# A nanobody against a bacterial S4 domain protein

The site on this bacterial RNA-binding S4 domain-containing protein poses a mixed chemical problem. Hydrophobic side chains lie among acidic and basic ones, so a binder must cover greasy surface without burying unpartnered charges.

Target: MSVRIDKFVWFTRLAKTRSIATEQVKKGKVKLNGVSVKPAREVKEGDEIGIVKHTSVFTYKVKALLNNRVGAKLVEDYLIDTTNPEELEKYKTYQTAQSAYRHRGTGKPSKKDRRELDAFLKRKF

Starting nanobody: QVQLVESGGGLVQAGGSLRLSCAASGSISSINRMGWYRQAPGKQREVVATSYYNGSTEYADSVKGRFTISRDNDKNTVDLQMNNLKPEDTADYYCRASTLFLFAGSKDYWGQGTQVTVSS

Backbone model:
Amino acid sequence: MSVRIDKFVWFTRLAKTRSIATEQVKKGKVKLNGVSVKPAREVKEGDEIGIVKHTSVFTYKVKALLNNRVGAKLVEDYLIDTTNPEELEKYKTYQTAQSAYRHRGTGKPSKKDRRELDAFLKRKF
Amino acid sequence: QVQLVESGGGLVQAGGSLRLSCAASGSISSINRMGWYRQAPGKQREVVATSYYNGSTEYADSVKGRFTISRDNDKNTVDLQMNNLKPEDTADYYCRASTLFLFAGSKDYWGQGTQVTVSS
């Protein structure tokens, strides 16, 4: 079985839509084994997919190939989350900064917003 | 689905040691974060130690140098070796496994806990 990286990223829900998947690969926001590739590049088992979000890179090892988009609960059959703690820390810092900025711009944070921020910080660990 | 079962808790004198074990019902070789949390009576749950897929570990400041987390993918276990125990370590200890799949959400599994009591 062979599958293009832009399709694979969409099939495994690493991108929200098929066209976003292709766009993100073209922009270099999807890495294959650490480098940018063309959308038609084929993925194989054991490859590392990097997904760039802001300054963080989330990484996934290809556990198995597939030929259609799967439901969220099945994604773990195809991917291994290998993301380094340093990348998680960078993303958490970005999210915390964005939440603080929003709250300062709109007034005091709500009880729900505070709980979500606290839960996110605890999940980091 | 992964189920987590903790064992090894009990009563121990201050200065003593315990080894907690977390057994998984499925393979943990594909789970990024495995860790131990604790909750003392009347307090919020806190992270104690985390083991990552890449082999990295992190510890709460209060346990550094005393506790060691280890992961065994062949046995599907994550252990917490607790040395030089203090009364402040008294808590329910919980195993957690988690993985983040972006638009597929996070996978989060918790054990039911094992009680550790450290008497002075």

Nothing here comes from measurement: every structure and outcome is computed. Numbering runs sequentially along each chain and follows no antibody scheme. All replacements are in the nanobody, whose binding loops are CDR1, CDR2 and CDR3. Each mutant is built from and compared with the reference, the best design so far.

## The CDR3 tip and the strand around target Asp81

How would F103E with A104K change the interaction with the target?

Prediction: It would weaken it greatly. In the reference's CDR3, Phe103 rests against target Leu14, Ala15 and Lys16, and Ala104 against Arg13, Ala72 and Val75. The mutant has no reliable modelled pose. Burying charges on this partly hydrophobic surface may be too costly.

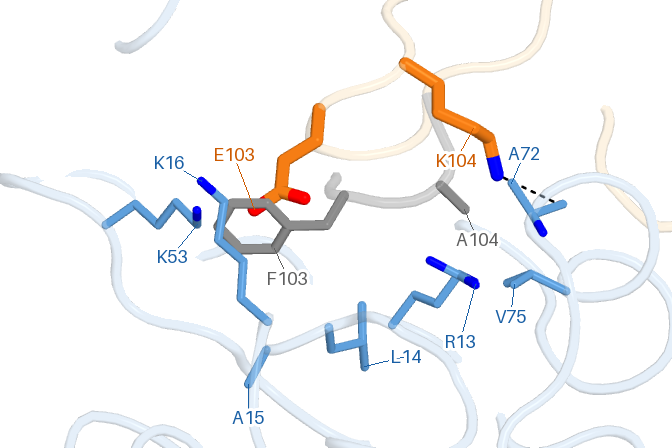
F103E and A104K near target Arg13 to Lys16, Ala72 and Val75, with old side chains gray, new ones orange and target residues blue. Here and below, any dashes link polar atoms that lie close in one sampled model; a bond that most other predictions lack is treated as absent in the text.

Does S30P with N32H make a stronger binder, a weaker one, or no change?

Prediction: A much weaker binder, with no dependable pose. In CDR1, Ser30 touches target Ile80, while Asn32 hydrogen-bonds to Asp81 and the Thr83 backbone. Proline may constrain the loop, and histidine may not reproduce those bonds.

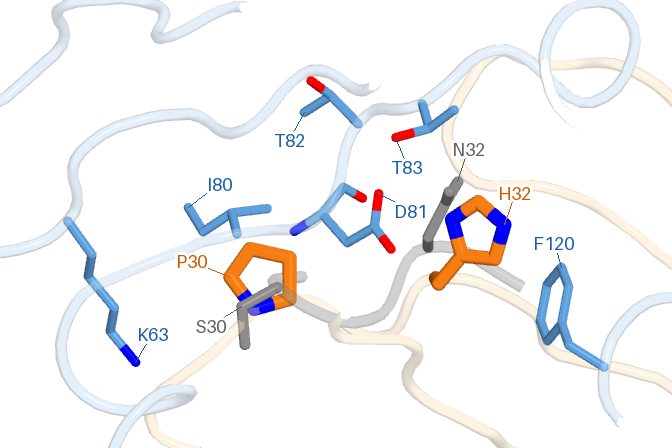
S30P and N32H near target Ile80, Asp81 and Thr83.

What effect does Y53S with L102F have on binding?

Prediction: Very unfavourable. In CDR2, Ser53 gives up tyrosine's packing on target Ile80 and Thr82 for a hydrogen bond to the Asp81 backbone. In CDR3, Phe102 keeps leucine's contacts with target Ile51, Phe58 and Tyr60, but exchanges Leu14 for Lys53. The pose shifts, suggesting the new shapes fit less well.

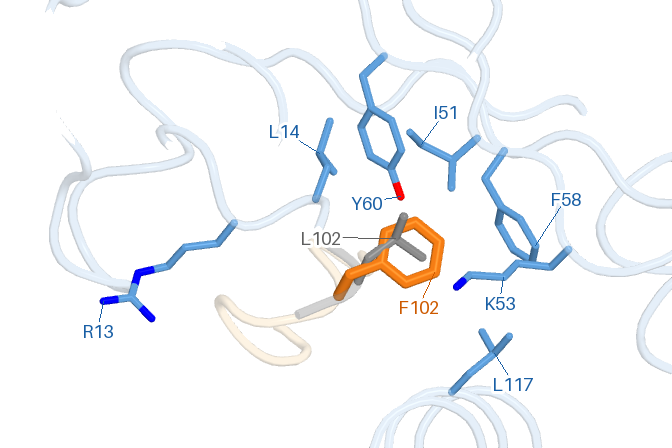
L102F among target Leu14, Ile51, Lys53, Phe58 and Tyr60.

## Around target Pro85 and the C-terminal tail

If built, would a mutant with S30L, R33Y and T50S beat the reference?

Prediction: Probably not; it would fall far short, and no convincing pose emerges. Beyond Ser30's contact with target Ile80, little seems at stake: binder Arg33 and Thr50 only graze the target around Phe125. These contacts do not explain so large a loss.

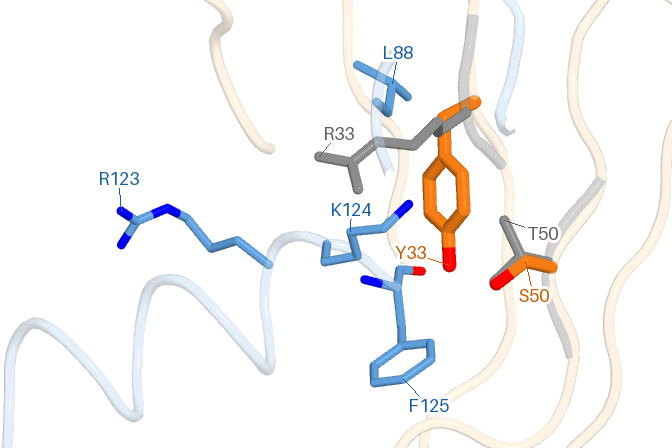
R33Y and T50S near target Leu88, Lys124 and Phe125, overlaid on the reference pose.

How would Y52R, R96H and Y109F together alter the interaction?

Prediction: They would weaken it sharply, leaving the pose uncertain. Binder Tyr52 lies against target Pro85 and Arg96 against Arg123, while Tyr109 hardly reaches Glu76. Aromatic rings pack well on proline, so losing Tyr52 may contribute.

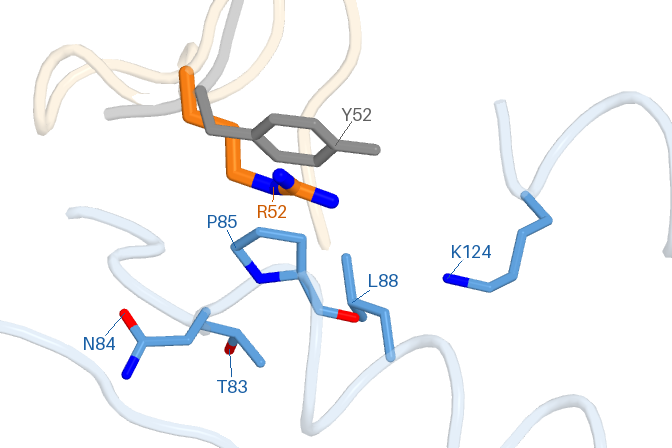
Y52R near target Asn84, Pro85 and Leu88, overlaid on the reference pose.

Is the N32Y and Y53F mutant stronger, weaker or unchanged?

Prediction: Much weaker. The nanobody adopts a different pose. Tyr32 meets target Pro85 and loses asparagine's hydrogen bonds, while Phe53 leaves Ile80 and Thr82 for Pro85, Glu86 and Glu89. Asn32's small amide may help hold the original arrangement.

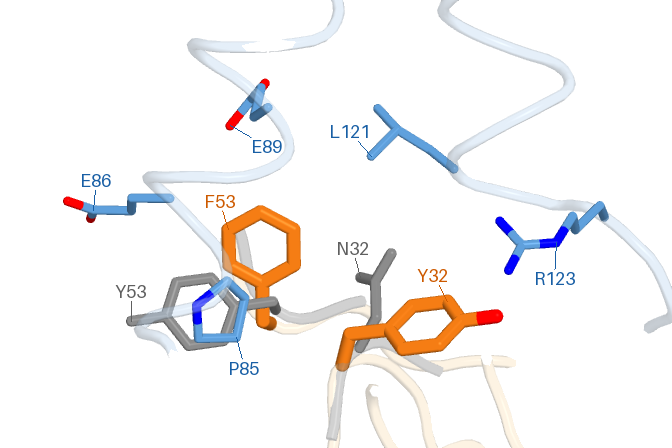
N32Y and Y53F near target Pro85, Glu86 and Glu89, with the reference overlaid on the new pose.

## CDR1 and the hydrophobic stretch of CDR3

What does S30T with L102F do to binding?

Prediction: Binding suffers. Thr30 still touches target Ile80, but Phe102 leaves leucine's hydrophobic pocket for target Tyr91 and Phe120. Binder Leu100 loses its backbone hydrogen bonds to target Tyr60 and Asp81, and new bonds to Glu76 apparently do not compensate. Both L102F mutants lose ground, suggesting that leucine fits better.

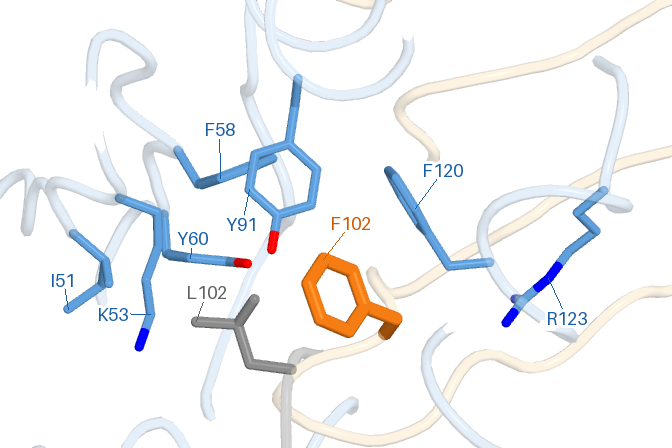
L102F with target Ile51, Phe58, Tyr60, Tyr91 and Phe120.

Would combining N32T, S56M and F103L outdo the reference?

Prediction: Probably not; it would trail badly, with no trustworthy pose. Binder Ser56 only skims target Pro85. The likelier costs are a shorter side chain at 32, which may miss target Asp81 and Thr83, and the loss of the ring against Leu14 to Lys16.

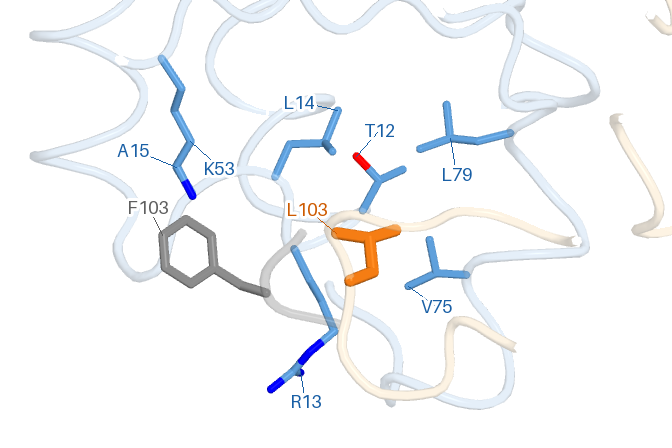
F103L near target Arg13, Leu14, Ala15 and Lys53.

How would R96W, F101S and A104V change the interaction?

Prediction: They would weaken it severely, and the pose is unresolved. Binder Phe101 spans target Tyr60, Val75, Glu76, Leu79 and Asp81, far more than serine could cover. Tryptophan beside target Arg123 and valine beside Ala72 also add bulk, so the cause cannot be isolated.

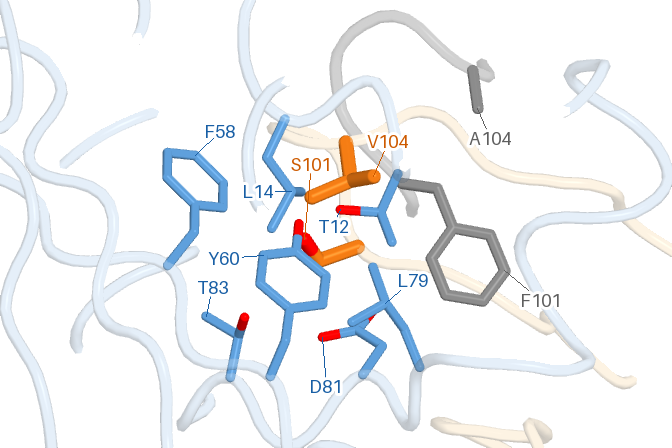
F101S and A104V with target Leu14, Tyr60, Leu79 and Asp81, overlaid on the reference pose.

## The target's helices and its Arg13 to Lys16 loop

Do S56K, K107R and Y109N give a stronger binder, a weaker one, or no change?

Prediction: A stronger binder. In CDR2, Lys56 packs against target Pro85 and forms a salt bridge with Glu86. In CDR3, Arg107 pairs with target Glu76 and hydrogen-bonds to the Ala72 backbone, both of which lysine scarcely reached. Asn109 makes no lasting contact, while binder Arg33 and Ser106 gain packing on target Leu88 and Phe120, respectively.

Long, positive side chains reaching these glutamates plausibly explain the gain, though no replacement is tested alone. All three are carried forward in the new reference.

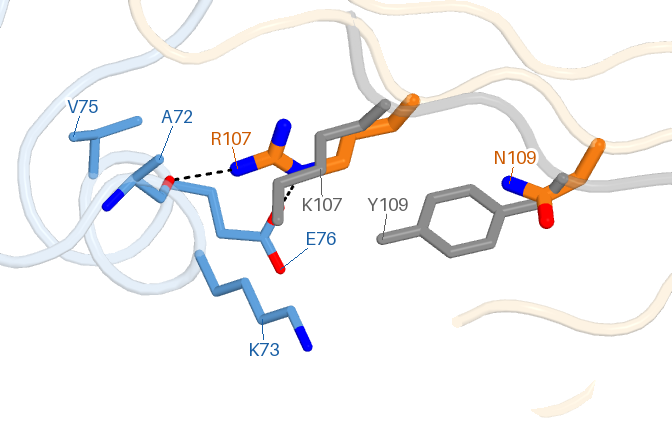
K107R and Y109N near target Ala72, Lys73, Val75 and Glu76.

What is the effect of F101V with A104T?

Prediction: Unfavourable. Val101 keeps target Tyr60 and Val75 but loses Glu76 and Leu79. Thr104 retains only target Ala72, giving up Arg13 and Val75. Binder positions 102 and 103 also lose packing, suggesting that these branched side chains seat the loop less snugly.

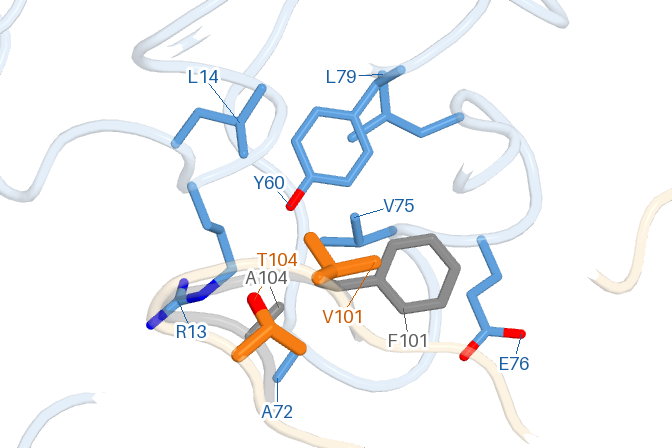
F101V and A104T near target Arg13, Tyr60, Ala72, Val75 and Leu79.

Would a mutant with S30Q and F103Y beat the reference?

Prediction: Most likely, yes. The longer Gln30 keeps target Ile80 and reaches Lys63 with a hydrogen bond. Tyr103 preserves the ring's packing on target Arg13 to Lys16 and hydrogen-bonds to Lys53, although contact with Asp113 goes. Elsewhere, binder Leu100 gains target Leu121, and Asn32 loses a bond to the Asp81 backbone.

Each replacement adds a polar partner for a lysine while retaining packing, so either may contribute. Both are kept, and this mutant becomes the reference.

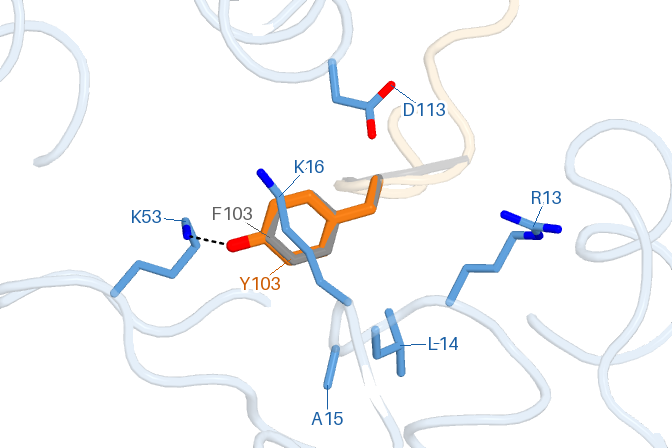
F103Y with target Arg13 to Lys16, Lys53 and Asp113.

## Target Asp81 and the surfaces under CDR3

How would Y53D, S98G and F101R affect the interaction?

Prediction: They would weaken it greatly; no credible pose appears. Charges displace two rings, Tyr53 on target Ile80 and Thr82, and Phe101 on the patch around Val75 and Leu79. Glycine also removes Ser98's side chain from target Phe120. Lost packing is a plausible cause.

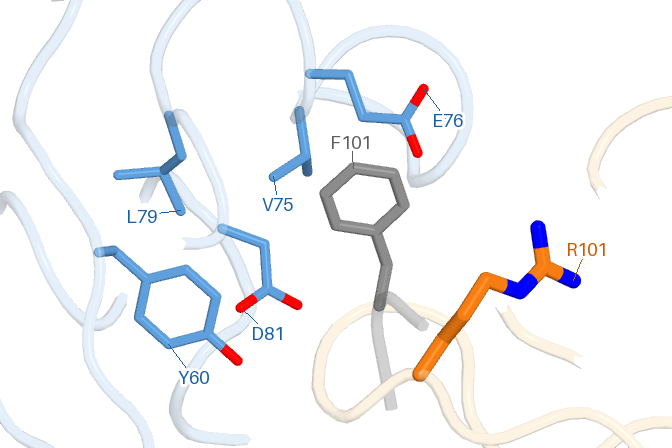
F101R near target Tyr60, Val75, Glu76 and Leu79.

Is the R33N and R96K mutant stronger, weaker or unchanged?

Prediction: Much weaker, with an uncertain pose. In this reference, binder Arg33 forms a salt bridge with target Asp81 and packs on Leu88, Phe120 and Phe125. Asparagine lacks both the charge and the reach. Lys96, meanwhile, keeps a positive charge where arginine sits close to target Arg123.

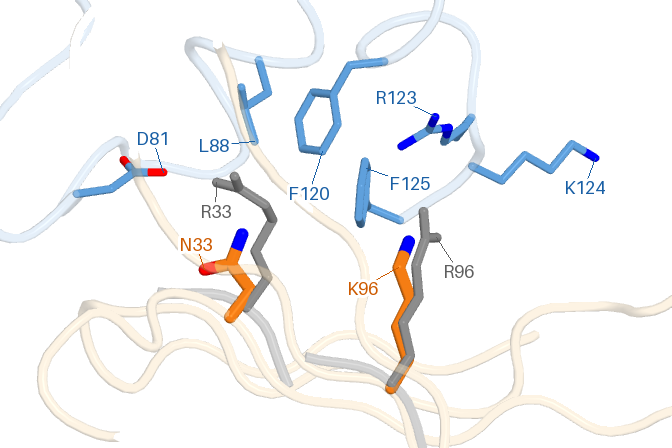
R33N and R96K near target Asp81, Phe120, Arg123 and Phe125, overlaid on the reference pose.

What do E58I, Y103G and A104L do to binding?

Prediction: Binding suffers heavily, and the pose cannot be placed reliably. Binder Glu58 only brushes target Pro85. Gly103 removes the ring and hydroxyl that engage the target's Arg13 loop and Lys53, and Leu104 may crowd Ala72 and Val75.

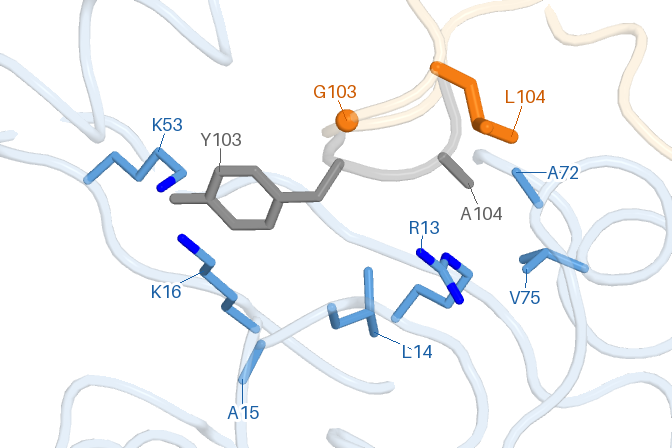
Y103G and A104L near target Arg13 to Lys16, Lys53, Ala72 and Val75.

Would N32P with Y103G outperform the reference?

Prediction: Probably not; it would fall far short. Pro32 still touches target Asp81 but loses the hydrogen bonds there and at Thr83. Gly103 just grazes target Arg13. Binder Gln30 and Asn54 also lose their bonds to target Lys63 and Asn84, suggesting that the loosening spreads.

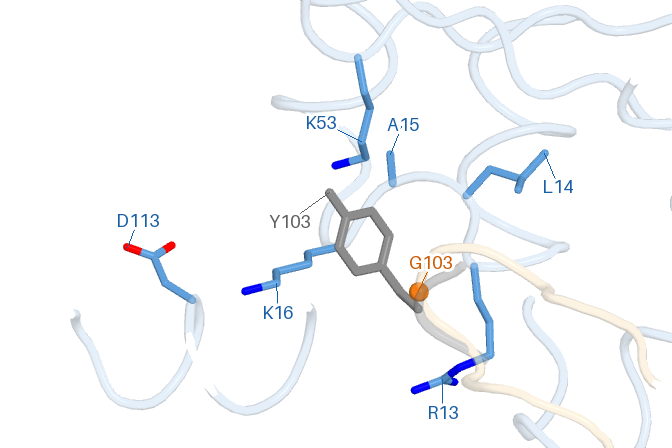
Y103G near target Arg13 to Lys16 and Lys53.

How would R33E, L100Y and Y103P change the interaction?

Prediction: They would weaken it drastically, leaving no dependable pose. Glu33 would probably repel target Asp81. Tyrosine may not fit Leu100's place among target Phe58, Leu117, Phe120 and Leu121, and Pro103 gives up the aromatic ring while constraining the loop.

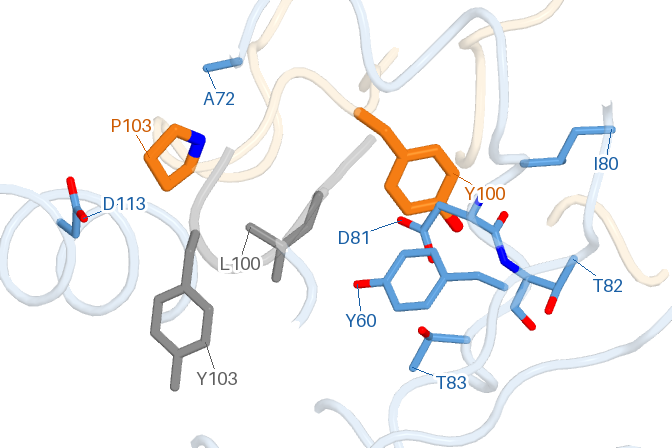
L100Y and Y103P with target Tyr60, Asp81 and Asp113, overlaid on the reference pose.

Does N32Y with A104F bind more strongly, more weakly, or the same?

Prediction: Far more weakly, with no convincing pose. Large rings replace small side chains at target Asp81 and Thr83, and at Arg13, Ala72 and Val75. Crowding at either site could be responsible.

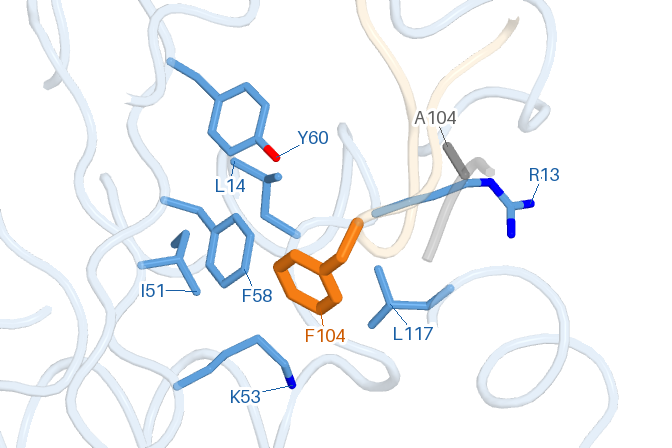
N32Y's companion replacement, A104F, with target Arg13, Leu14, Phe58 and Tyr60, overlaid on the reference pose.

## The whole interface

The best design carries S30Q, S56K, F103Y, K107R and Y109N. It is predicted to bind far better than the starting nanobody, and its interface is modelled with confidence.

Final nanobody: QVQLVESGGGLVQAGGSLRLSCAASGSISQINRMGWYRQAPGKQREVVATSYYNGKTEYADSVKGRFTISRDNDKNTVDLQMNNLKPEDTADYYCRASTLFLYAGSRDNWGQGTQVTVSS

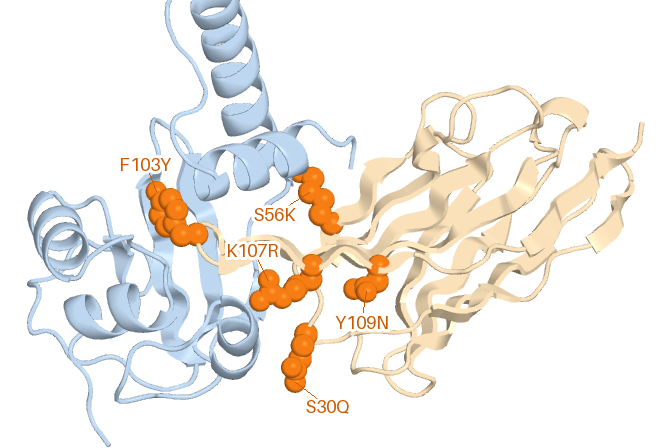
The final complex, with the target pale blue, the nanobody pale orange and the changed side chains as orange spheres.

## What this target wants from a binder

Replacements always came in groups, so preferences at single positions are inferences.

The predictions favor a closely fitted hydrophobic core in CDR3. Binder Leu100 and Leu102 pack around target Phe58, Phe101 covers Tyr60, Val75 and Leu79, and small Ala104 sits against Ala72. Position 103 suits an aromatic ring, with tyrosine also bonding to target Lys53.

Around that core, they favor binder Asn32 and Arg33 at target Asp81, and tyrosines at 52 and 53 against Pro85 and Ile80. At the rim, long polar side chains find partners: binder Gln30 with target Lys63, Lys56 with Glu86, and Arg107 with Glu76.

They argue against charges in the core, smaller side chains at binder positions 101 and 103, extra bulk at 102 and 104, and giving up the hydrogen bonds of Asn32.